# Side-chain replacements in a minibinder against transmembrane protein 53

The target was transmembrane protein 53 from Teleostei, possibly a single domain of it.

Target sequence: MMSRSAAAGGVSALKISKTITFYMNESAVAATPLQGAARPLLLLLPWLGCRPQALAKYCELYFRTGFDVLVVESEVSQFLWPRWGLEYGAKLVEVLRSDRFAQRPLLVHAFSIGGYTFTQLLIHVSRDPQRHQDLTNRIKRSHL

Starting binder sequence: MEMVLESENGVKIYFRREGDDIYLIIETPDGRKEIDLSNLKPKDIMEAHRELAKALKKYGIPNIILDLFPQ

A model of the two together, with the target as the first chain:
């Protein structure tokens, strides 16, 4: 039951959850059909209260650079209750391992409390590195 | 098996486990930082984020950008 909306300029959005939204530039996908599903993914973790206009600027920048964008919004509760932040990191890992995202080279750009969220992801991965080795390799090395 | 993030210019970031304890280690040309994350306290996780951001800003890892403030 995921809602979709078309943004101006041929950008589409897919809500993965309340706080996780995938944005793609459909014009770029049509221009490179053999590489469309394998386009690099930018994991964008913005600051608390980031407004849509600021988010759109970063999305546009990364679309022009050749990325699709996965936006992961943090909530203050995840900072105040670190166990909830760790669970959110675990959820994000499972999203990144899903069929839609698993094969994409990964770049991470995090701001402020979004960086805290990314750190919680790293802590989660570190508790079972063997299980998460593929994701760790995607973060360490990318052939962009 | 251990999680390690490395850059070509001398940053090495990894986690070290000793039983139930877990430590974040950040090694740069300027030195080594160790942060005890065993108890998941917000202050220690925030310190880890801050030290990661400082190391990555100065030395870089190609696929990770951490900004302490929005621009």
């Amino acid at each position: 039951m995921m809602s979709r909306s078309a943004a101006a300029g041929g950008v589409s959005a897919l809500k993965i959850s309340k706080t996780i939204t995938f944005y793609m530039n459909e014009s770029a996908v049509a221009a490179t059909p053999l590489q469309g599903a394998a386009r690099p993914l930018l994991l964008l973790l913005p600051w608390l209260g980031c407004r849509p206009q600021a988010l759109a600027k970063y999305c546009e920048l990364y679309f022009r650079t050749g990325f699709d964008v996965l936006v992961v919004e943090s909530e203050v509760s995840q900072f105040l209750w670190p166990r909830w932040g760790l669970e959110y990191g675990a959820k994000l890992v499972e999203v990144l391992r899903s069929d839609r995202f698993a094969q994409r080279p990964l770049l991470v750009h995090a701001f402020s409390i979004g960086g805290y969220t990314f750190t919680q992801l790293l802590i989660h991965v570190s508790r079972d590195p063997q299980r998460h080795q593929d994701l760790t390799n995607r973060i360490k090395r990318s052939h962009l | 098996m251990e999680m390690v993030l490395e850059s070509e210019n001398g940053v090495k970031i990894y986690f070290r486990r000793e039983g139930d304890d877990i430590y974040l280690i950040i090694e740069t040309p300027d030195g080594r930082k160790e942060i005890d994350l065993s108890n998941l306290k917000p202050k220690d996780i925030m310190e880890a984020h801050r030290e990661l951001a400082k190391a990555l800003k100065k030395y870089g890892i190609p696929n990770i950008i951490l900004d302490l403030f929005p621009q």

All structures and binding effects described here came from computation, not from measurement.

## The loop at positions 61 to 63 and other binder sites

In the first step, the variant with I to S at position 61 was predicted to bind far less avidly than the baseline, then the starting design. Binder I61 had made no lasting target contact, yet the variant could not be placed reliably. The contacts offered no explanation, although this hydrophobic loop residue may have supported the binder's own fold.

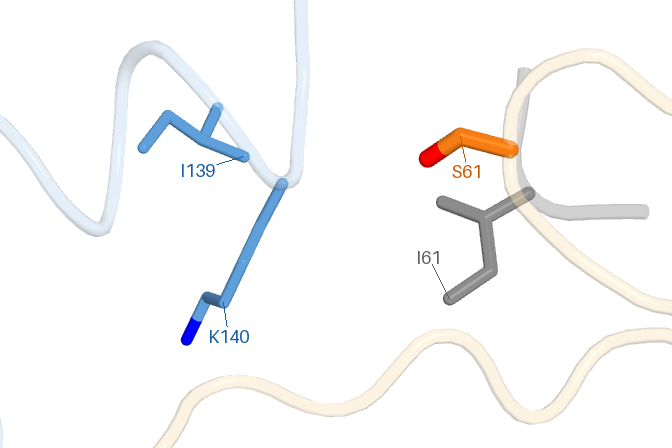
I to S at position 61, overlaid on the baseline pose near target I139 and K140, with the old side chain gray, the new one orange and target residues blue. In every panel, a dashed line is a polar contact in that particular model; only those that persist from model to model count as bonds in the text.

The predicted effect of H to F at position 49, with L to D at position 66, was strongly detrimental. Helical H49 had hydrogen-bonded to the backbone of target S112 and lain against G115 and Y116, while binder L66 had grazed target A110 and F118. No dependable binding mode remained. Phenylalanine lacks a hydrogen-bond donor and aspartate brought charge toward a nonpolar patch, so either replacement could have been responsible.

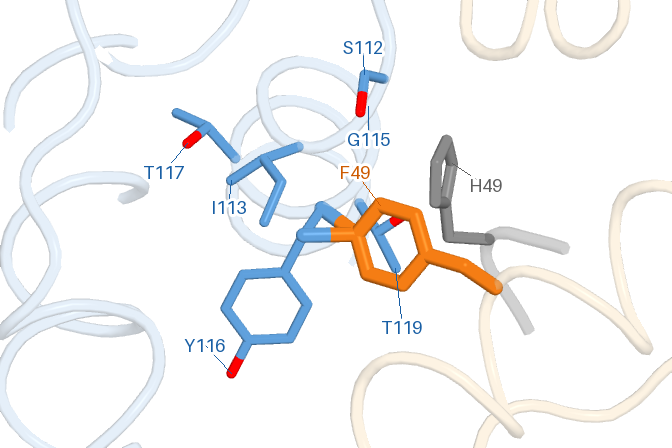
H to F at position 49, with target S112, G115 and Y116.

For the binder carrying L to M at position 37 and N to E at position 63, modelled association was strongly disfavored relative to the baseline. Both lay in loops: L37 had rested on target I123, and N63 had paired its backbone with target V108 while hydrogen-bonding to the backbone of I139. The variant's position was uncertain, and the two effects could not be separated.

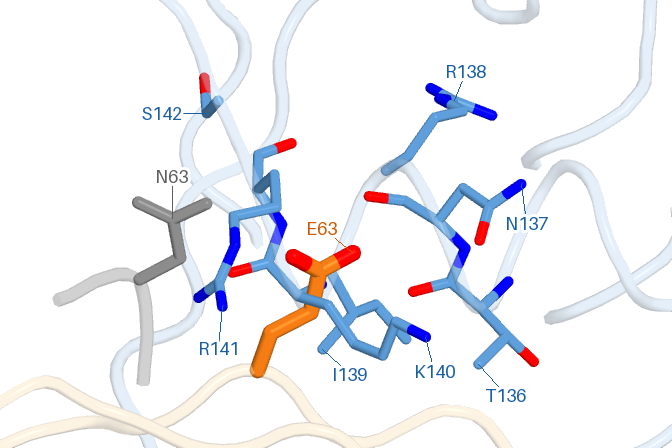
N to E at position 63, overlaid on the baseline pose near target I139, K140 and R141.

The variant with L to F at position 5 and N to L at position 63 was expected to bind much less avidly than the baseline. L5, in the binder's first strand, had leaned on target K140. This step enlarged that side chain and removed the amide at position 63, and no credible complex emerged.

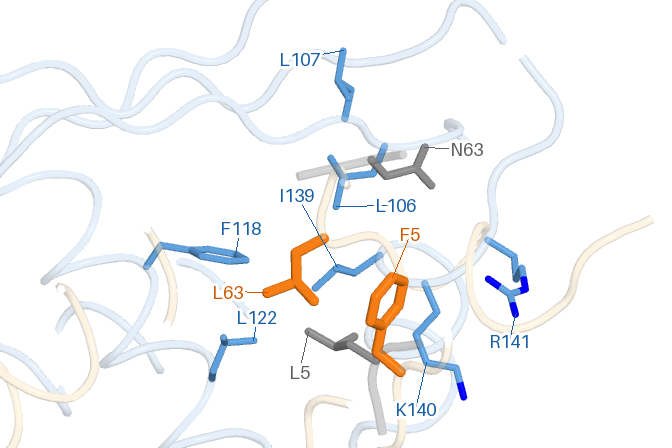
N to L at position 63 and L to F at position 5, overlaid on the baseline pose near target L122, I139 and K140.

The computed effect of N to D at position 63 alone was strongly detrimental, again leaving the binding mode unresolved. Aspartate nearly matches asparagine in shape but, like glutamate and leucine, has no side-chain donor. The amide therefore seemed important, whether for reaching the backbone of target I139 or for shaping the binder's loop.

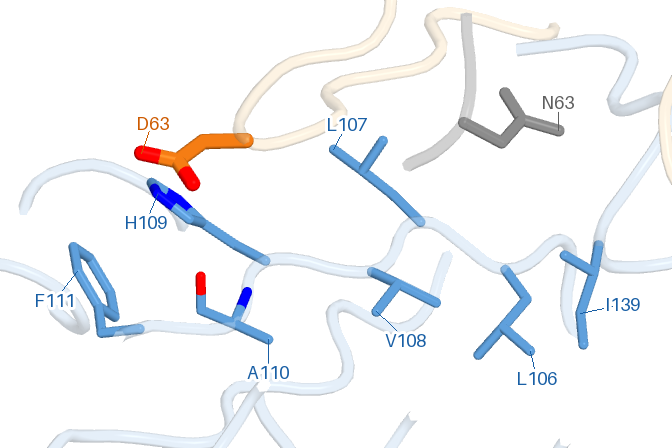
N to D at position 63, overlaid on the baseline pose near target V108 and I139.

## The strands and the helix

For the binder carrying E to D at position 2 and F to Y at position 15, predicted association was heavily disfavored. E2 had only brushed target P129, whereas F15, in the second strand, had covered target L122, I123 and S126. The variant found no reliable placement. A hydroxyl may have suited that largely hydrophobic surface poorly, but it was not tested alone.

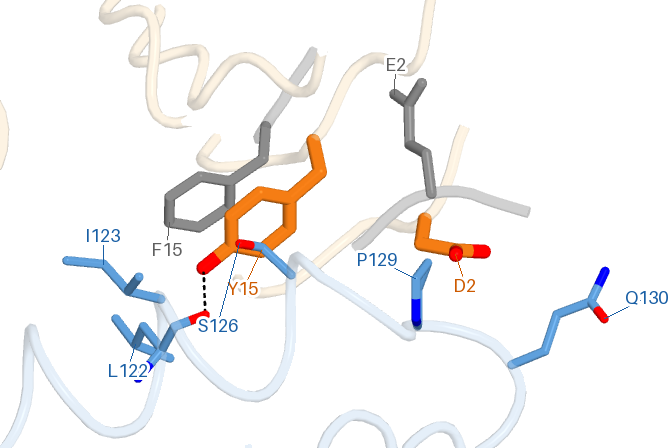
F to Y at position 15 and E to D at position 2, with target L122, I123, S126 and P129.

The variant with L to V at position 66 and P to F at position 70 was predicted to bind less avidly than the baseline. Binder L66 had lain at the margin of target A110 and F118, and the loop residue P70 against target W47. With the pose uncertain, neither the shorter valine nor the loss of proline's rigidity could be singled out.

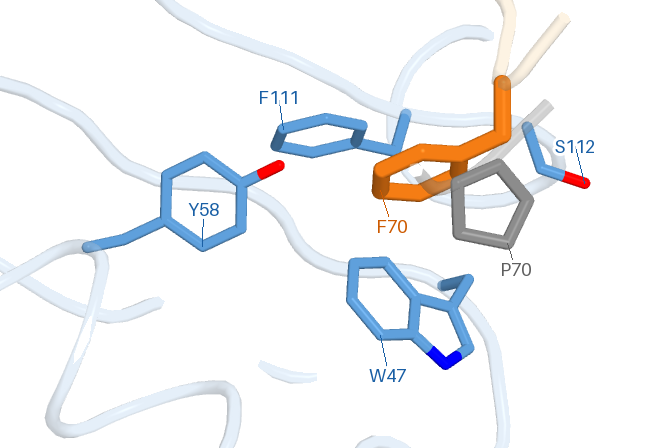
P to F at position 70, overlaid on the baseline pose near target W47, Y58 and F111.

The predicted effect of H to Y at position 49 was strongly favorable, and this variant became the baseline. Tyrosine kept histidine's hydrogen bond to the backbone of target S112 and its contact with G115, but packed against S112 in place of Y116. Elsewhere, binder L66 settled onto target F118, and binder R17 came near the like-charged target R127. A larger ring that retained a donor plausibly fitted the site better.

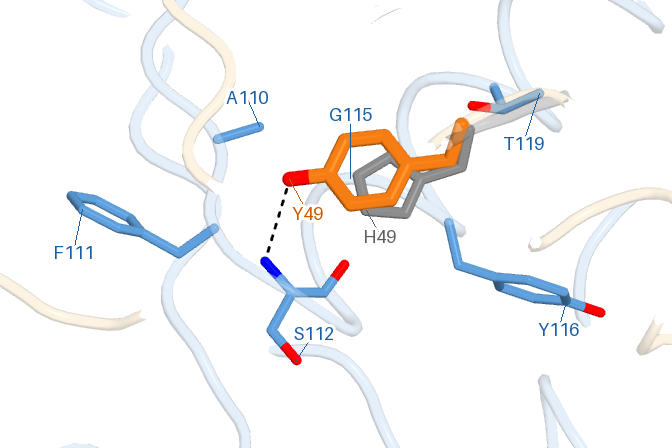
H to Y at position 49, with target S112, G115 and Y116.

For the binder carrying D to H at position 67, modelled association was strongly disfavored relative to this baseline. D67, in the fifth strand, had hydrogen-bonded to target H109, paired its backbone with A110 and S112, and touched F111. Histidine yielded no trustworthy pose, suggesting that a compact carboxylate was the better partner for target H109.

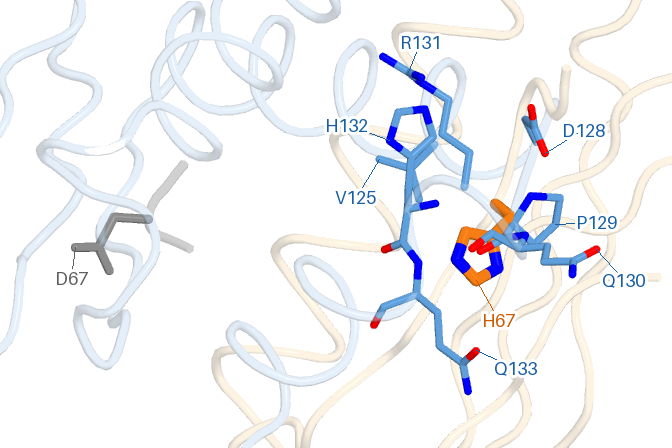
D to H at position 67, overlaid on the baseline pose, with target V125, D128 and P129 drawn.

The variant with M to E at position 1 and D to H at position 67 was expected to bind far less avidly than the baseline. Binder M1 had merely skimmed target P129, and the complex was again poorly defined. The histidine had sufficed for such a loss, so little was learned about the glutamate.

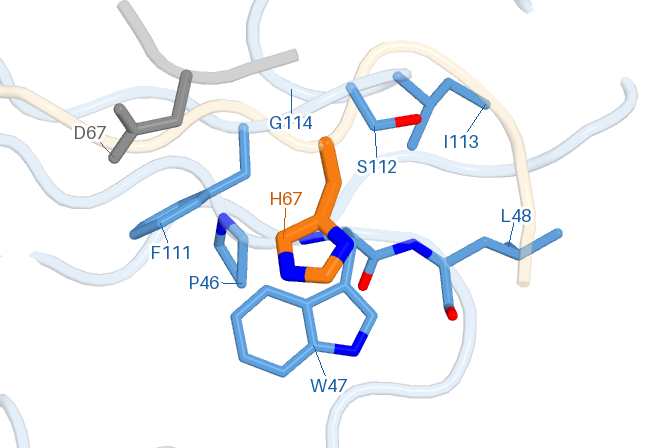
D to H at position 67, overlaid on the baseline pose near target W47, F111 and S112.

## The amino-terminal strands

The computed effect of M to E at position 1, with E to L at position 6, was favorable, and both were carried into the baseline. E1 rested more fully on target P129 than methionine had, while position 6 stayed clear of the target. Binder M3 gained target S126 and P129, and binder R17 exchanged its like-charge approach to target R127 for a hydrogen bond to that residue's backbone. Binder L5 left target K140, and F15 left I123. The strands seemed to have reseated, but neither replacement could be credited alone.

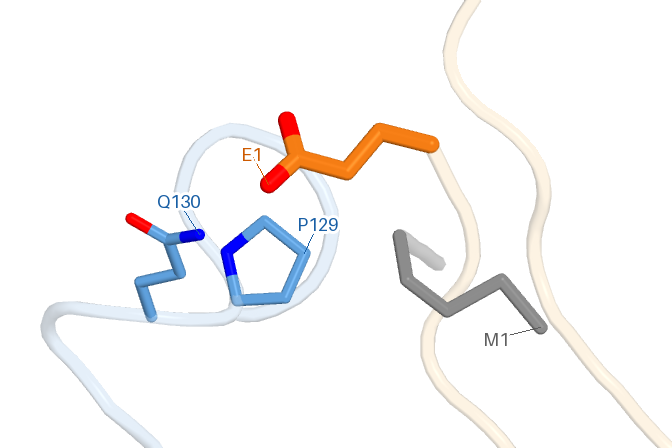
M to E at position 1, with target P129 and Q130.

For the binder carrying R to K at position 17, predicted association was on par with the baseline, which was retained. Lysine still lay against target R127 but lost arginine's hydrogen bond to its backbone, while binder L40 picked up target L86. That bond was apparently dispensable or compensated.

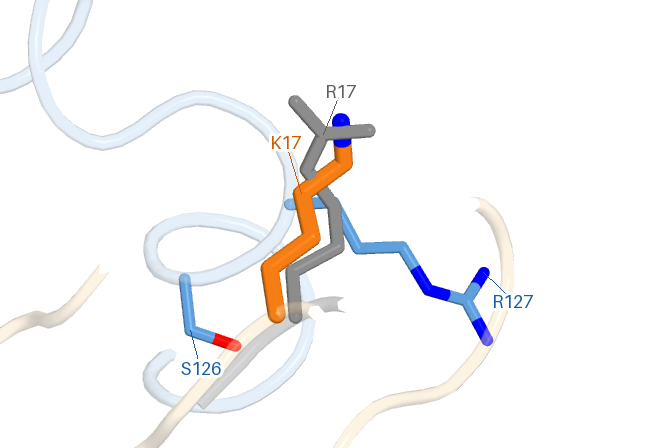
R to K at position 17, with target S126 and R127.

The variant with L to A at position 5 was predicted to bind much less avidly than the baseline. Leucine had by then been seated on target L122, whereas alanine only grazed T136 and K140. Binder M3 lost target L122 and T136, and E1 lost P129. Gains by binder N63 at target I139 and I64 at V108 did not compensate. Leucine's bulk probably helped to seat the first strand.

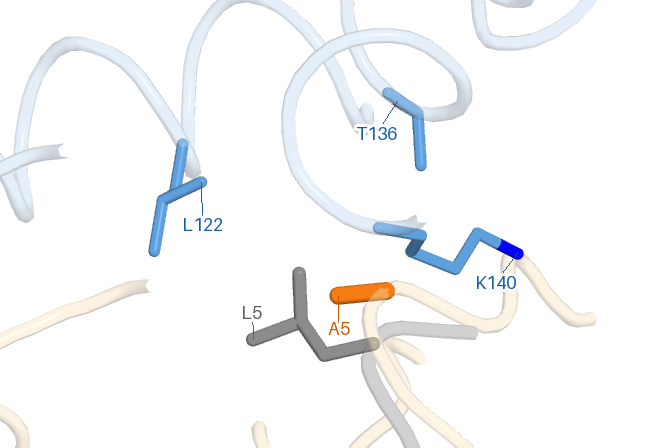
L to A at position 5, with target L122, T136 and K140.

## The fifth strand and the helical face

The modelled effect of I to F at position 64, with D to S at position 67, was strongly detrimental. Phenylalanine kept isoleucine's contacts with target F118 and I139, but serine lost aspartate's hydrogen bonds and only skirted target H109, A110 and F111. Binder E1, M3 and M46 also lost packing. Given the earlier histidine result, removal of the carboxylate was the likelier cause, although the phenylalanine could not be excluded.

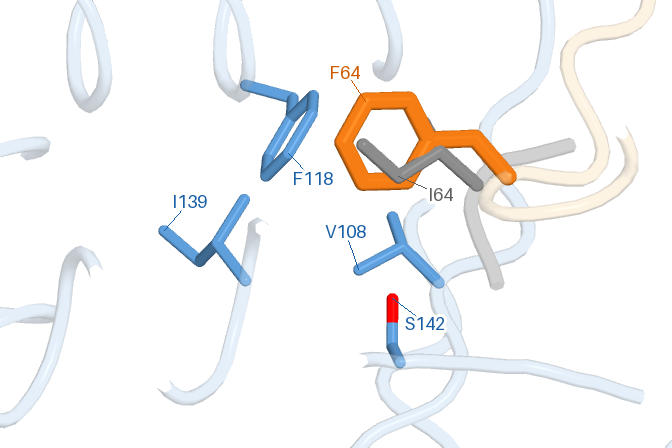
I to F at position 64, with target V108, F118 and I139.

For the binder carrying M to Y at position 3 and Y to V at position 49, computed association was heavily disfavored. Methionine had spanned target L122, V125, S126, P129 and T136, but tyrosine made no lasting contact there. V49 retained target G115 without the hydrogen bond or packing at S112. The binder shifted, and its E1, I22 and I45 lost target P129, R127 and Q120, respectively. Either replacement might have displaced it.

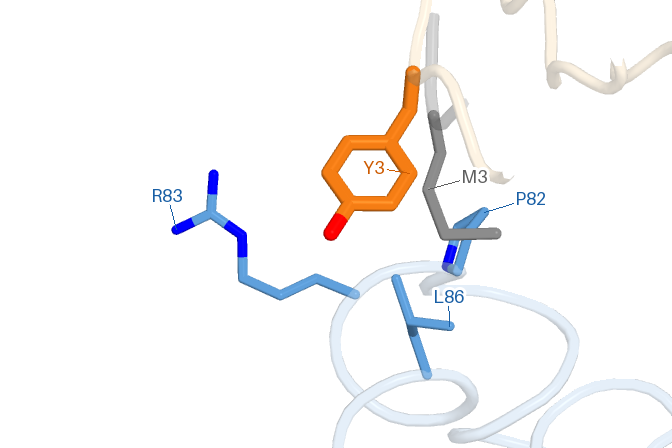
M to Y at position 3, with the old binder overlaid on the new pose near target P82, R83 and L86.

The variant with I to V at position 45 and L to W at position 52, both helical, was expected to bind far less avidly than the baseline. Valine preserved contact with target Y116, T119, Q120 and I123. Tryptophan packed against target F118 and L122, where leucine had only brushed T119 and L122, and binder F15, L40 and I64 gained contacts. The contacts thus did not explain the loss, though crowding by tryptophan or looser packing by valine was possible.

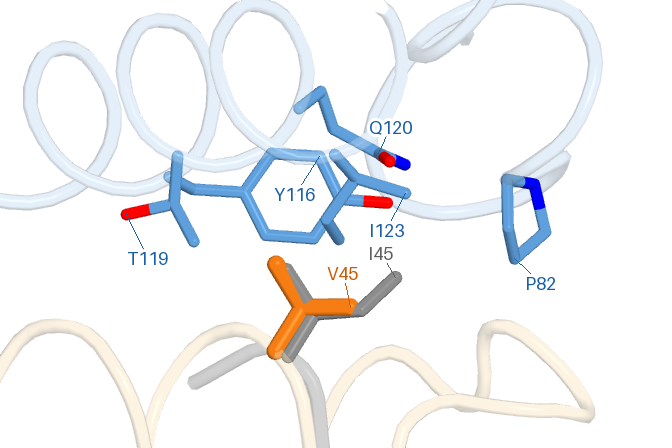
I to V at position 45, with target Y116, T119, Q120 and I123.

## The complete interface

The best design combined H to Y at position 49, M to E at position 1 and E to L at position 6. It was predicted to bind far better than the starting design, with a confidently modelled interface.

Final binder sequence: EEMVLLSENGVKIYFRREGDDIYLIIETPDGRKEIDLSNLKPKDIMEAYRELAKALKKYGIPNIILDLFPQ

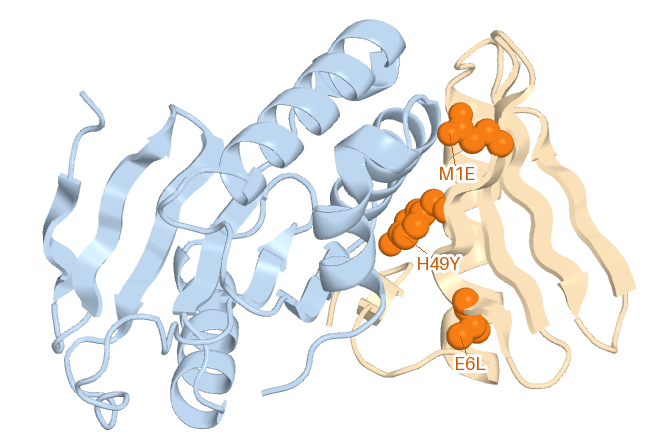
The final complex, with the target pale blue, the binder pale orange and side chains that differ from the start as orange spheres.

The predictions favored a binder that paired residues 63 to 67 with the target backbone from V108 to S112, with asparagine at 63 and aspartate at 67 facing target H109. At position 49 they favored a ring bearing a donor for the backbone of target S112, preferably tyrosine. Hydrophobic binder residues M3, L5, F15, I45 and I64 covered the target's helical surface from Y116 to I139, while P42 and M46 met target F79. Position 17 accepted either long basic side chain, and E1 with L6 was favored as a pair.

The predictions argued against serine at 61, alanine at 5, histidine at 67 and loss of the amide at 63. Every variant that introduced a bulky aromatic at 3, 5, 52, 64 or 70 also fared worse, although always alongside a second replacement, and additional contacts did not by themselves ensure better predicted binding.